Our target is a DUF4326 domain-containing protein, with this sequence: MKPDITVVNKHHKAVGEYIGRGSPLGNPIPINNEIGDTRTVVIAKYKVWLDQKIADEDPVVCNELNRLAHIVMQDKPLRLVCYCKPQACHGDVIRAVLLKALKDLK

Our starting binder is an antibody Fv, with these heavy and light chains: VH: QVQLQQPGAELVKPGASVKLSCKASGYDFTRFNMHWVKQRPGRGLEWIGRIRPANGNTKYNEKFKSKATLTVDKPSSTAYMQLSSLTSEDSAVYYCARSISRIMPAFAYWGQGTTLTVSS VL: QAVVTQESALTTSPGETVTLTCRSSTGLGAYYYIPNWVQEKPDHLFTGLIGGRGLRFPGVPARFSGSLIGDKAALTITGAQTEDEAIYFCALLHNHQWVFGGGTKLTVL

Structure prediction before any mutation:
């Protein structure tokens, strides 16, 4: 069975695991409109930040990623709730990390 | 299947150095951290450090920073731990252990351990 | 420096439920939601059992489960079997340093 992980917008009455500001996987990188940061640039910076936290085995980040992975391992759908879909967001980075990690367990 | 092979025993003299090996098979060696653990009777288990094989990045227990050096040889899928300036306090069983995934710091798969005896 | 404390020994019988605990001297915060449980059987045979928030590793029997009980990490064996007689270590990650508990010797009579 393929893992069921989707990123959904909170404004659509989505039920799932919140990944926005204030959560352990919330994007800590602000958009700096004065220098023209695009959504793509901010998401790329988030990926670097997340990859570094994983590489450092940061307990807060790794604990939350493990919690989310556990939901999928129970064959339950995982909904990553943010405010930005259908636009690209940091949730897409989290989804990719989780899918790759689940392959490691096969 | 994941396997971590270690020599069963090493005998060395005080003051020397030794390089303990851990040969990995059954998986992509570069995708997972490798940990090293020391076991002495009555002293339990002590985490020595870990190495990320993809780039050689290491993290050490402060207690072992001046004693242990972790390296890898990617072509042979082998992790190494060098112990320097050996004393009787270094006589122990040393294990390598692999994490379960990149996102889960864990001690999932273990080698058989190498019994290091430091004797004059 | 954190100290991780486990029961030194526990005795149970086949079919019984037994719970081993693991406590940090600095307490459990969000960081201690990734405790590891490892089994040592005779002749230094180590096997990882559980990590994260109770993830059983591949091949670990379903009778093993991990949880939190108050400020402690817990390993529960539901329906203990004679082959579960072993030493059980927990490991906690504190400030990027792994600390092992002293181990619990489980006897199954």
């Amino acid at each position: 069975m393929k893992p069921d992980i989707t990123v959904v917008n909170k404004h659509h009455k989505a039920v799932g695991e919140y990944i926005g500001r204030g959560s352990p996987l919330g994007n800590p990188i602000p958009i700096n409109n004065e220098i023209g940061d695009t959504r793509t640039v901010v998401i790329a910076k988030y990926k670097v930040w997340l990859d570094q936290k994983i590489a450092d085995e940061d307990p807060v980040v790794c604990n939350e990623l493990n919690r989310l992975a556990h939901i999928v391992m129970q064959d339950k759908p995982l909904r990553l709730v943010c405010y930005c879909k259908p636009q690209a967001c940091h949730g897409d980075v989290i989804r990719a990390v989780l899918l790759k990690a689940l392959k490691d367990l096969k | 299947q994941v396997q971590l092979q270690q020599p069963g025993a090493e005998l060395v003299k005080p003051g020397a150095s030794v390089k303990l090996s851990c040969k990995a098979s059954g998986y992509d060696f570069t995708r997972f951290n490798m940990h090293w653990v020391k076991q002495r009777p009555g002293r339990g288990l002590e985490w020595i450090g870990r190495i990320r094989p993809a780039n050689g990045n290491t993290k050490y227990n402060e207690k072992f920073k001046s004693k242990a050096t972790l390296t890898v040889d990617k072509p042979s899928s082998t992790a190494y731990m060098q112990l320097s300036s050996l004393t009787s306090e270094d006589s122990a069983v040393y294990y390598c252990a692999r994490s379960i995934s990149r996102i889960m710091p864990a001690f999932a798969y273990w080698g058989q351990g190498t019994t290091l005896t430091v004797s004059s | 420096q954190a100290v991780v404390t486990q029961e030194s020994a526990l005795t149970t019988s086949p079919g019984e439920t037994v719970t081993l605990t693991c406590r940090s001297s600095t307490g459990l915060g969000a960081y201690y939601y990734i405790p590891n449980w490892v089994q040592e059987k005779p002749d230094h045979l180590f096997t990882g059992l559980i990590g994260g928030r109770g993830l059983r590793f591949p091949g670990v029997p379903a009778r093993f489960s991990g949880s939190l009980i108050g400020d402690k990490a817990a390993l529960t064996i539901t329906g203990a079997q004679t082959e579960d007689e072993a030493i059980y270590f927990c490991a906690l990650l504190h400030n990027h340093q792994w600390v092992f508990g002293g181990g619990t010797k489980l006897t199954v009579l």

The site is mostly helical, running from target Ile54 to Gln74, through a short acidic loop at Glu57 and Asp58, and again from Val97 to Leu105. Numbering is sequential along each chain. Every structure and every effect on binding here comes from computational prediction, and none is measured.

At the outset, heavy Ile103 in CDR-H3 rests against target Ile54, Leu65 and Ala101, while its backbone hydrogen-bonds to target Asn66. Heavy Arg31 forms a salt bridge with target Asp104, and the light chain reaches from target Asp56 to Met73. Each design is made from the best one so far, which we call the baseline, and is compared with it.

We begin with heavy F32Y + light R53T, which in summary is a neutral change in predicted binding. Heavy Tyr32 keeps the phenylalanine's contact with target Asp104 and adds a hydrogen bond, while light Thr53 gives up the arginine's contact with target Arg67. These may cancel, or both may matter little. We keep the starting baseline.

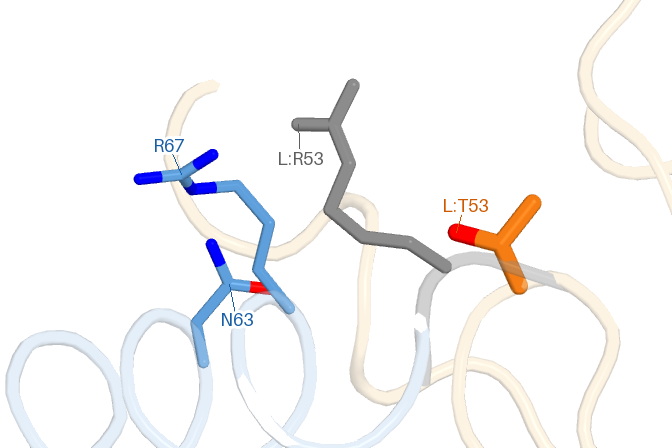
Light R53T is shown near target Asn63 and Arg67, with the old side chain gray, the new one orange and target residues blue. Each close-up shows one of several predicted models, with close polar atoms joined by dashes; the description keeps to bonds found in a majority of the models.

In CDR-L1, light I34T leaves predicted binding about where it is. The isoleucine lies against target Pro59 and Asn63, whereas the smaller threonine only grazes Asn63, and heavy Pro105 loses target Cys62. The interface seems to tolerate these losses, but the replacement is not kept.

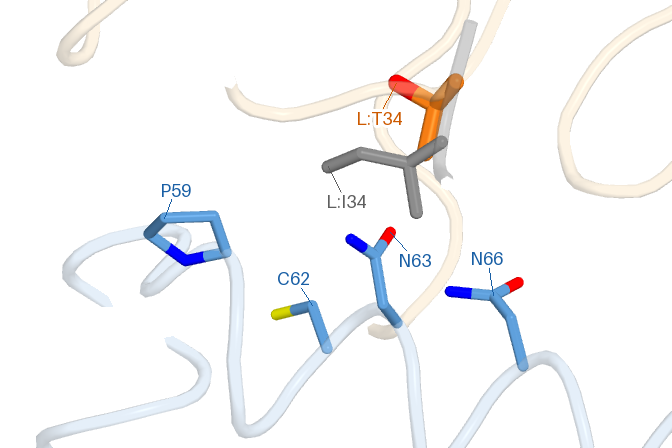
Light I34T is shown with target Pro59, Cys62, Asn63 and Asn66.

Light Y33M is worth a look, because it hardly moves predicted binding. The tyrosine just brushes target Asn63; now both light Met33 and light Tyr31 make backbone hydrogen bonds to that residue. So extra hydrogen bonds need not mean a better design, and the baseline stands.

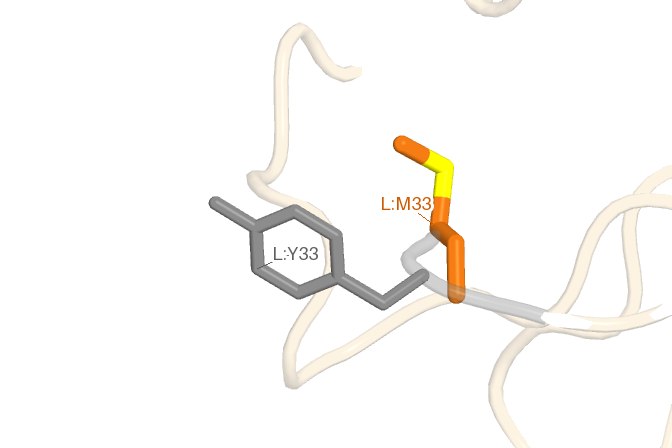
Light Y33M is shown with the old binder laid onto the new pose and no target residue close enough to draw.

For heavy I100E + light Y31F + light P58I, predicted affinity is compromised. In the baseline, heavy Ile100 sits against target Leu105, light Pro58 grazes that leucine, and light Tyr31 meets target Val60. The variant cannot be placed reliably, so we have no new contacts to read. A carboxylate facing leucine is a plausible culprit, though unproven. We drop all three.

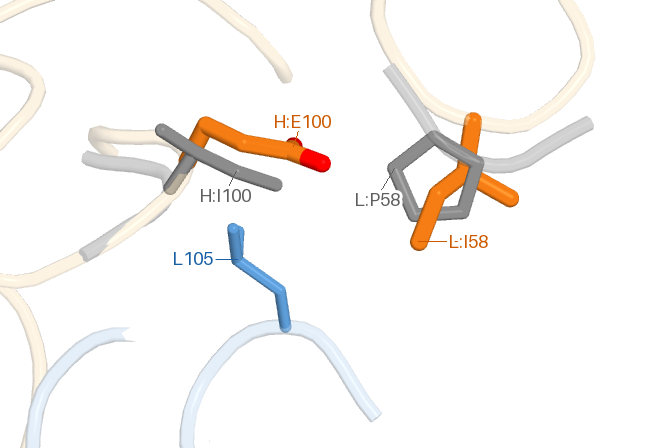
Heavy I100E and light P58I are shown around target Leu105.

The summary for light R53T alone is a neutral prediction. Again the short threonine in CDR-L2 loses the arginine's contact with target Arg67, while light Ala30 gains a backbone hydrogen bond to target Asn63. The arginine looks dispensable, but the baseline stays as it is.

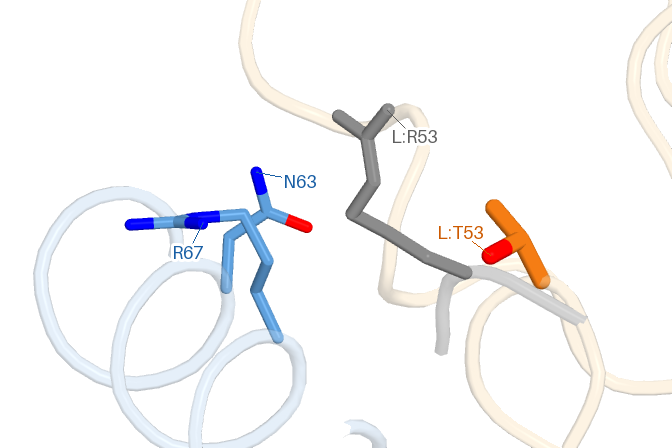
Light R53T is shown on its own beside target Asn63 and Arg67.

Spread over three loops, heavy R52V + heavy P105R + light Y33T greatly weakens predicted binding. Beforehand, heavy Arg52 touches target Ala55, heavy Pro105 fits against target Glu57 and Cys62, and light Tyr33 skims target Asn63. Afterward there is no trustworthy pose. Trading a rigid proline for a long arginine might disturb CDR-H3, but we cannot separate the three, and none is kept.

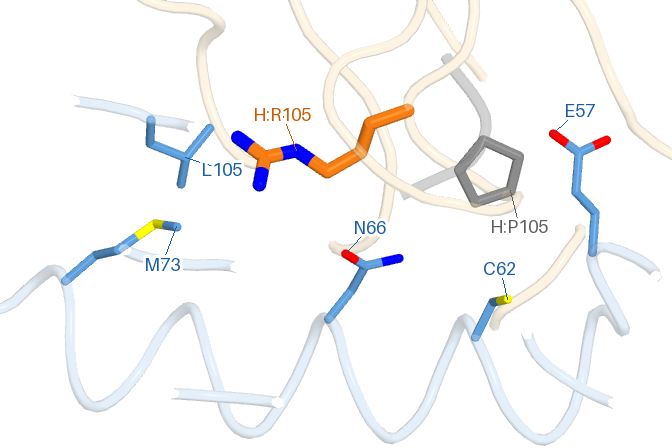
Heavy P105R is shown with the variant laid onto the baseline pose, among target Glu57, Cys62, Asn66, Met73 and Leu105.

Heavy S101D + light Y33R deserves a look, because it severely impairs predicted binding. Heavy Ser101 lies just within reach of target Ala101, Asp104 and Leu105, so an aspartate there could be repelled by Asp104. The light-chain replacement also brings a charge near target Asn63. With no dependable structure for the variant, the cause remains a guess, and we discard both.

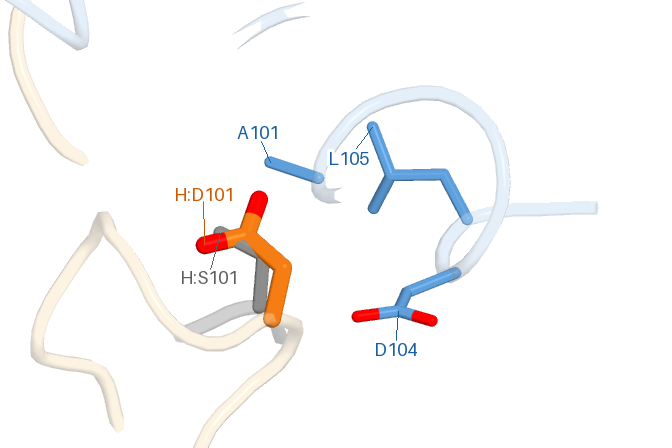
Heavy S101D is shown near target Ala101, Asp104 and Leu105.

For heavy R102Y + light Y32Q, predicted affinity is improved. Heavy Arg102 holds a positive charge close to target Lys100; the tyrosine instead settles against target Ile54, Lys100 and Ala101. Heavy Arg31 also stops crowding that lysine. Light Gln32 only grazes target Pro59, but light Tyr33 gains a backbone hydrogen bond to target Asn63, and light Ile34 reaches target Cys62. Exchanging repulsion for packing is an attractive explanation, although neither replacement is tested alone. This pair becomes the baseline.

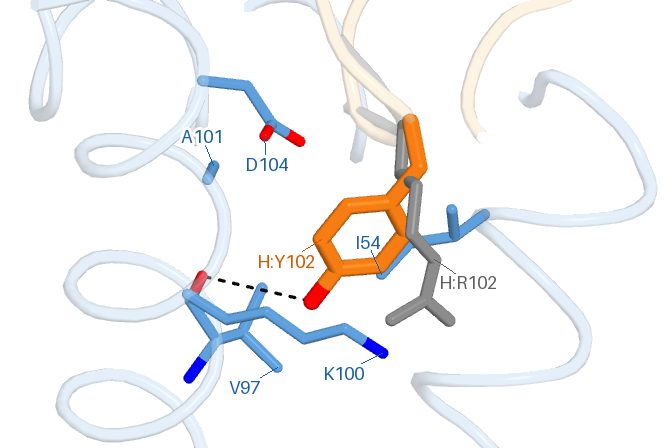
Heavy R102Y is shown with target Ile54, Val97, Lys100, Ala101 and Asp104.

Light Y31F + light R53K + light R56H amounts to a predicted setback. Light Lys53 keeps the arginine's contact with target Asn63 but lacks its salt bridge to target Glu64. Light Phe31 has no steady partner, and light His56 trades packing against target His70 for a backbone hydrogen bond. Heavy Arg31 also returns to the neighborhood of target Lys100. Any of these could contribute, and the baseline holds.

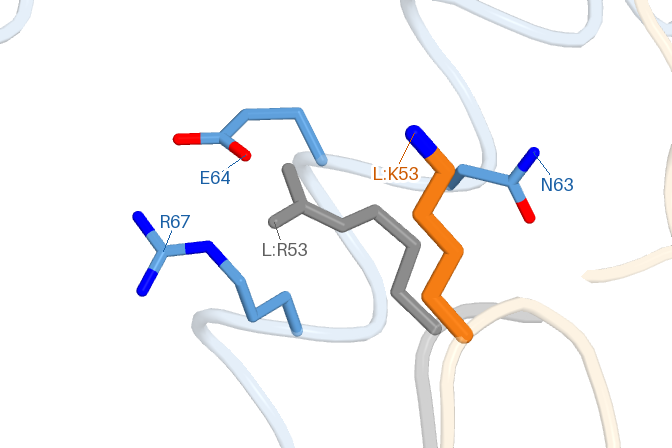
Light R53K is shown with target Asn63, Glu64 and Arg67.

In CDR-H1 and CDR-L2, heavy N33A + light R53T + light G54N strengthens predicted binding. Light Asn54 leans on target His70, which the glycine scarcely reaches. Light Thr53 sheds both the salt bridge to target Glu64 and the like-charge encounter with target Arg67. Heavy position 33 has no steady contact either way, yet heavy Arg50 and Arg52 now form salt bridges with target Glu57, so part of the benefit may be indirect. All three go forward into the baseline.

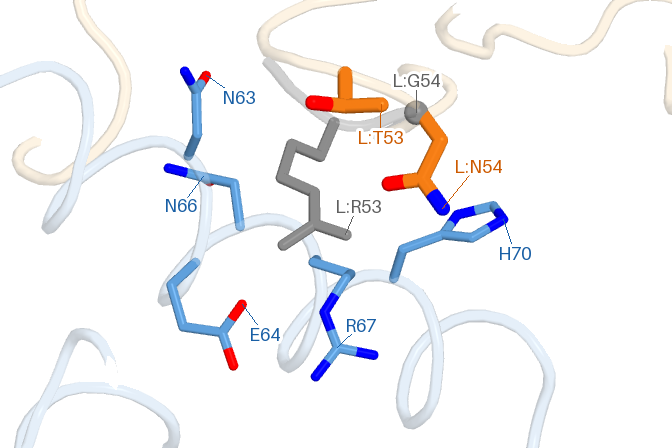
Light R53T and light G54N are shown with target Asn63, Glu64, Asn66, Arg67 and His70.

Heavy F32I + light Y33L + light L55N merits a look, because it impairs predicted binding. The first two preserve their contacts with target Asp104 and Asn63, respectively. Light Asn55, however, loses the leucine's contact with target Leu105, and light Asn54 and Arg56 both come away from target His70. This suggests that a hydrophobic side chain helps seat CDR-L2. We keep the baseline.

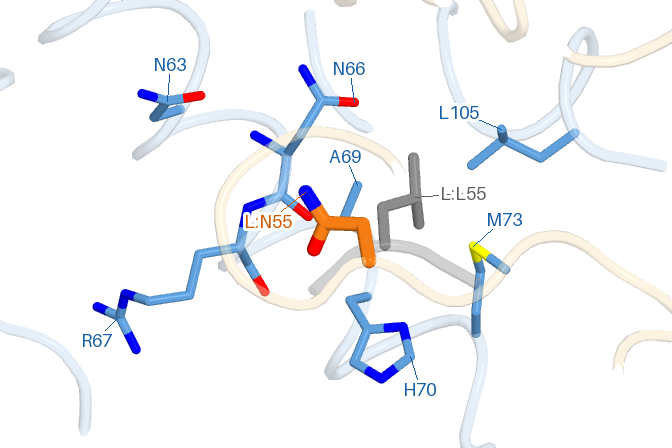
Light L55N is shown among target residues including Asn66, His70, Met73 and Leu105.

With heavy F32Y + heavy Y102D + light Y31R, computed affinity falls. Heavy Asp102 forms a salt bridge with target Lys100 but gives up the tyrosine's packing against target Ile54, Lys100 and Ala101. Heavy Tyr32 again hydrogen-bonds to target Asp104, light Arg31 makes only glancing contacts, and light His96 loses its hydrogen bond to target Glu57. A charge pair may be poor compensation for the ring, though the other replacements cloud that reading. None is retained.

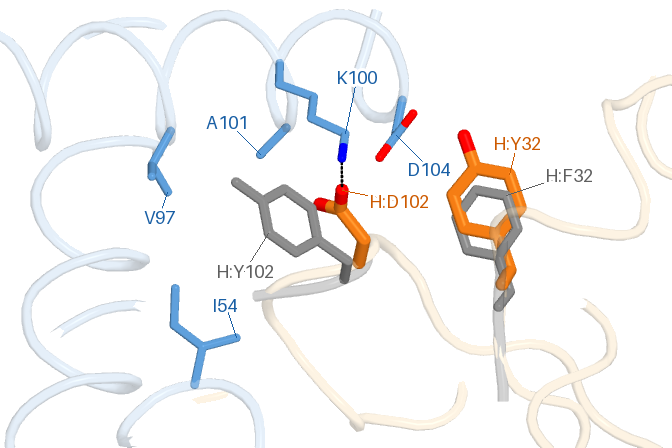
Heavy Y102D and heavy F32Y are shown with target Ile54, Val97, Lys100, Ala101 and Asp104.

The summary for heavy I100Y + heavy I103Y + light R56K is a predicted setback. Heavy Tyr100 still meets target Leu105. Heavy Tyr103 keeps target Ile54 and Ala101 but loses Leu65 and Asn66, backbone hydrogen bond included, perhaps because the ring is too large to sit where isoleucine does. Light Lys56 also lets go of target His70. The baseline is unchanged.

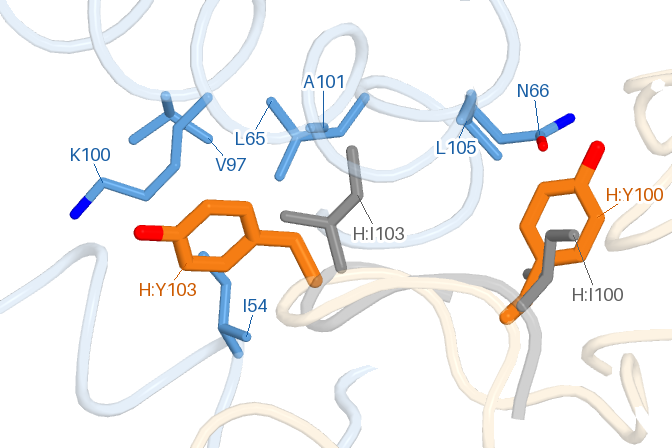
Heavy I103Y and heavy I100Y are shown among target residues including Ile54, Leu65, Asn66, Ala101 and Leu105.

In CDR-H3 and CDR-L2, heavy Y102F + light G52L + light R56N sharply weakens modelled binding. Heavy Phe102 retains the tyrosine's partners and adds target Val97, so suspicion falls more on the light chain. There, Leu52 puts bulk against target Asn66, light Leu55 loses that same residue, and light Asn56 loses target His70. Light Ile34 also leaves target Pro59 and Cys62. The added bulk may be displacing the light chain, and we set this design aside.

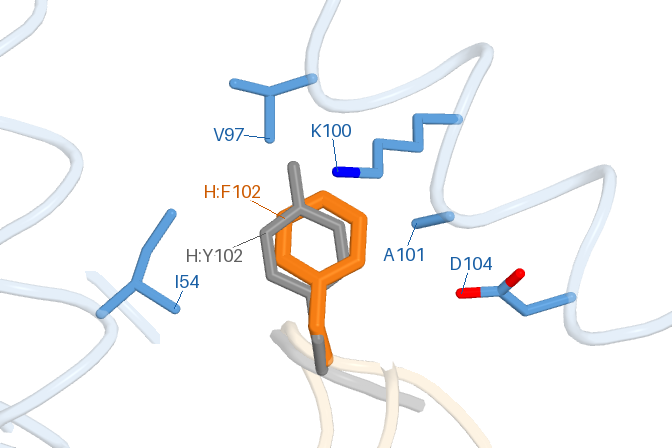
Heavy Y102F is shown with target Ile54, Val97, Lys100, Ala101 and Asp104.

Light Y31V is worth a look, because by itself it impairs predicted binding. Tyrosine and valine both merely brush target Pro59 and Val60. Elsewhere, heavy Arg52 loses a hydrogen bond to the backbone of target Ala55, while heavy Tyr102 gains one to that of target Val97. The contacts do not really explain the result. The tyrosine stays.

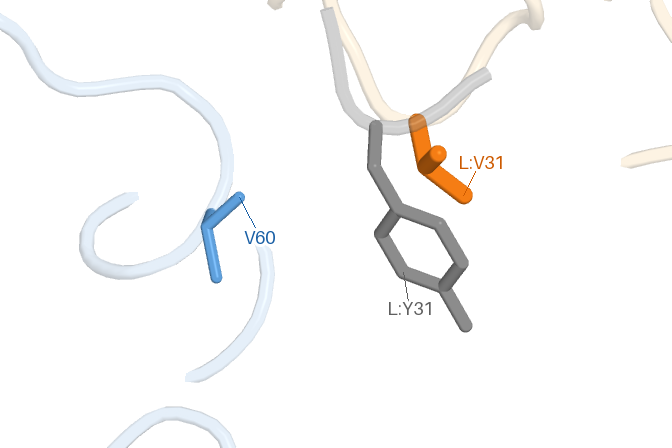
Light Y31V is shown beside target Val60.

For heavy M104N, predicted affinity is improved. The methionine simply rests against target Asn66; the asparagine keeps that contact and adds a hydrogen bond, as suits an amide facing another amide. Light Thr53 gains a backbone hydrogen bond to target Asn63, and light Leu55 reaches target Met73. Against that, heavy Arg50 loses its salt bridge to target Glu57, and light Asn54 leaves target His70. Here we can credit a single replacement, and it joins the baseline.

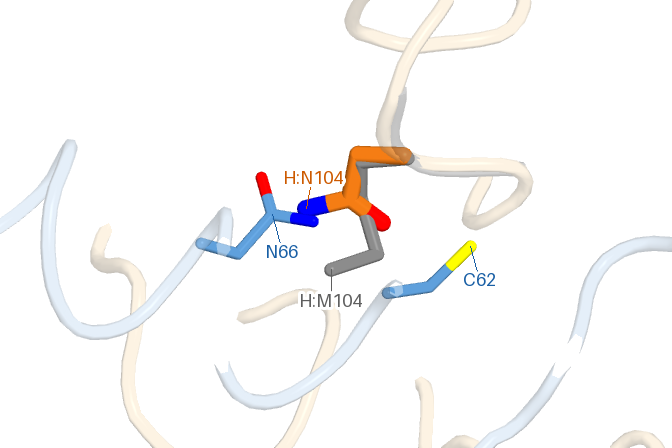
Heavy M104N is shown with target Cys62 and Asn66.

Heavy N57D + heavy S101T sums up as a neutral change in predicted binding. Heavy position 57 has no steady target contact before or after. Heavy Thr101 fits more closely than serine against target Asp104 and Leu105, but light Leu55 and Pro58 both lose target Met73, possibly offsetting the gain. Neither replacement is kept.

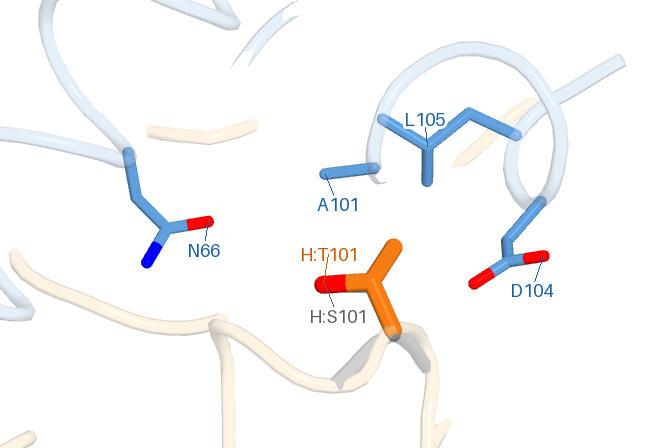
Heavy S101T is shown with target Asn66, Ala101, Asp104 and Leu105.

The best design overall therefore carries heavy N33A + R102Y + M104N and light Y32Q + R53T + G54N. It is predicted to bind far better than the start, and its interface is modelled with confidence.

Here is its sequence: VH: QVQLQQPGAELVKPGASVKLSCKASGYDFTRFAMHWVKQRPGRGLEWIGRIRPANGNTKYNEKFKSKATLTVDKPSSTAYMQLSSLTSEDSAVYYCARSISYINPAFAYWGQGTTLTVSS VL: QAVVTQESALTTSPGETVTLTCRSSTGLGAYQYIPNWVQEKPDHLFTGLIGGTNLRFPGVPARFSGSLIGDKAALTITGAQTEDEAIYFCALLHNHQWVFGGGTKLTVL

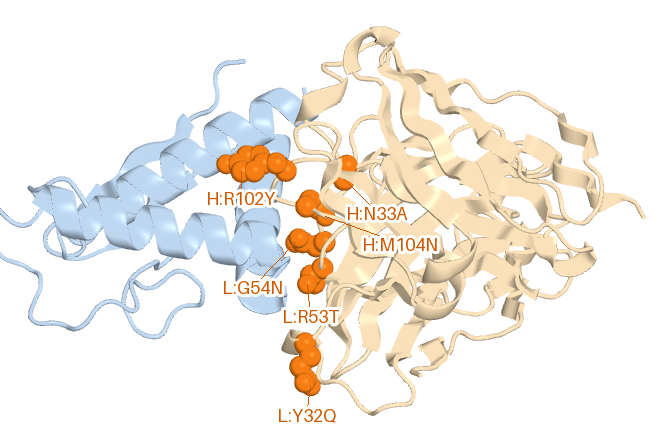
The whole final complex is shown with the target pale blue, the binder pale orange and the side chains that differ from the start as orange spheres.

So what does this target want? The predictions favor a CDR-H3 that covers its hydrophobic surface: an uncharged ring such as heavy Tyr102 against target Ile54, Lys100 and Ala101, a branched heavy Ile103 reaching target Leu65, and a nonpolar heavy Ile100 on target Leu105. Target Asn66 is best served by hydrogen bonds, from the backbone of heavy Ile103 and from heavy Asn104, the one gain traced to a single replacement.

Around that center, they favor heavy Arg31 and Arg52 opposite target Asp104 and Glu57, a hydrophobic light Leu55 against target His70, Met73 and Leu105, and light Arg56 on target His70. Light Tyr33 and Thr53 supply backbone hydrogen bonds to target Asn63, and light Tyr31 is worth keeping despite its faint contacts.

The cautions come mostly from combined replacements, so they are less certain. The predictions lean against acidic side chains at heavy positions 100 to 102, a positive charge beside target Lys100, extra bulk at heavy 103, heavy 105 or light 52, and a polar residue at light 55.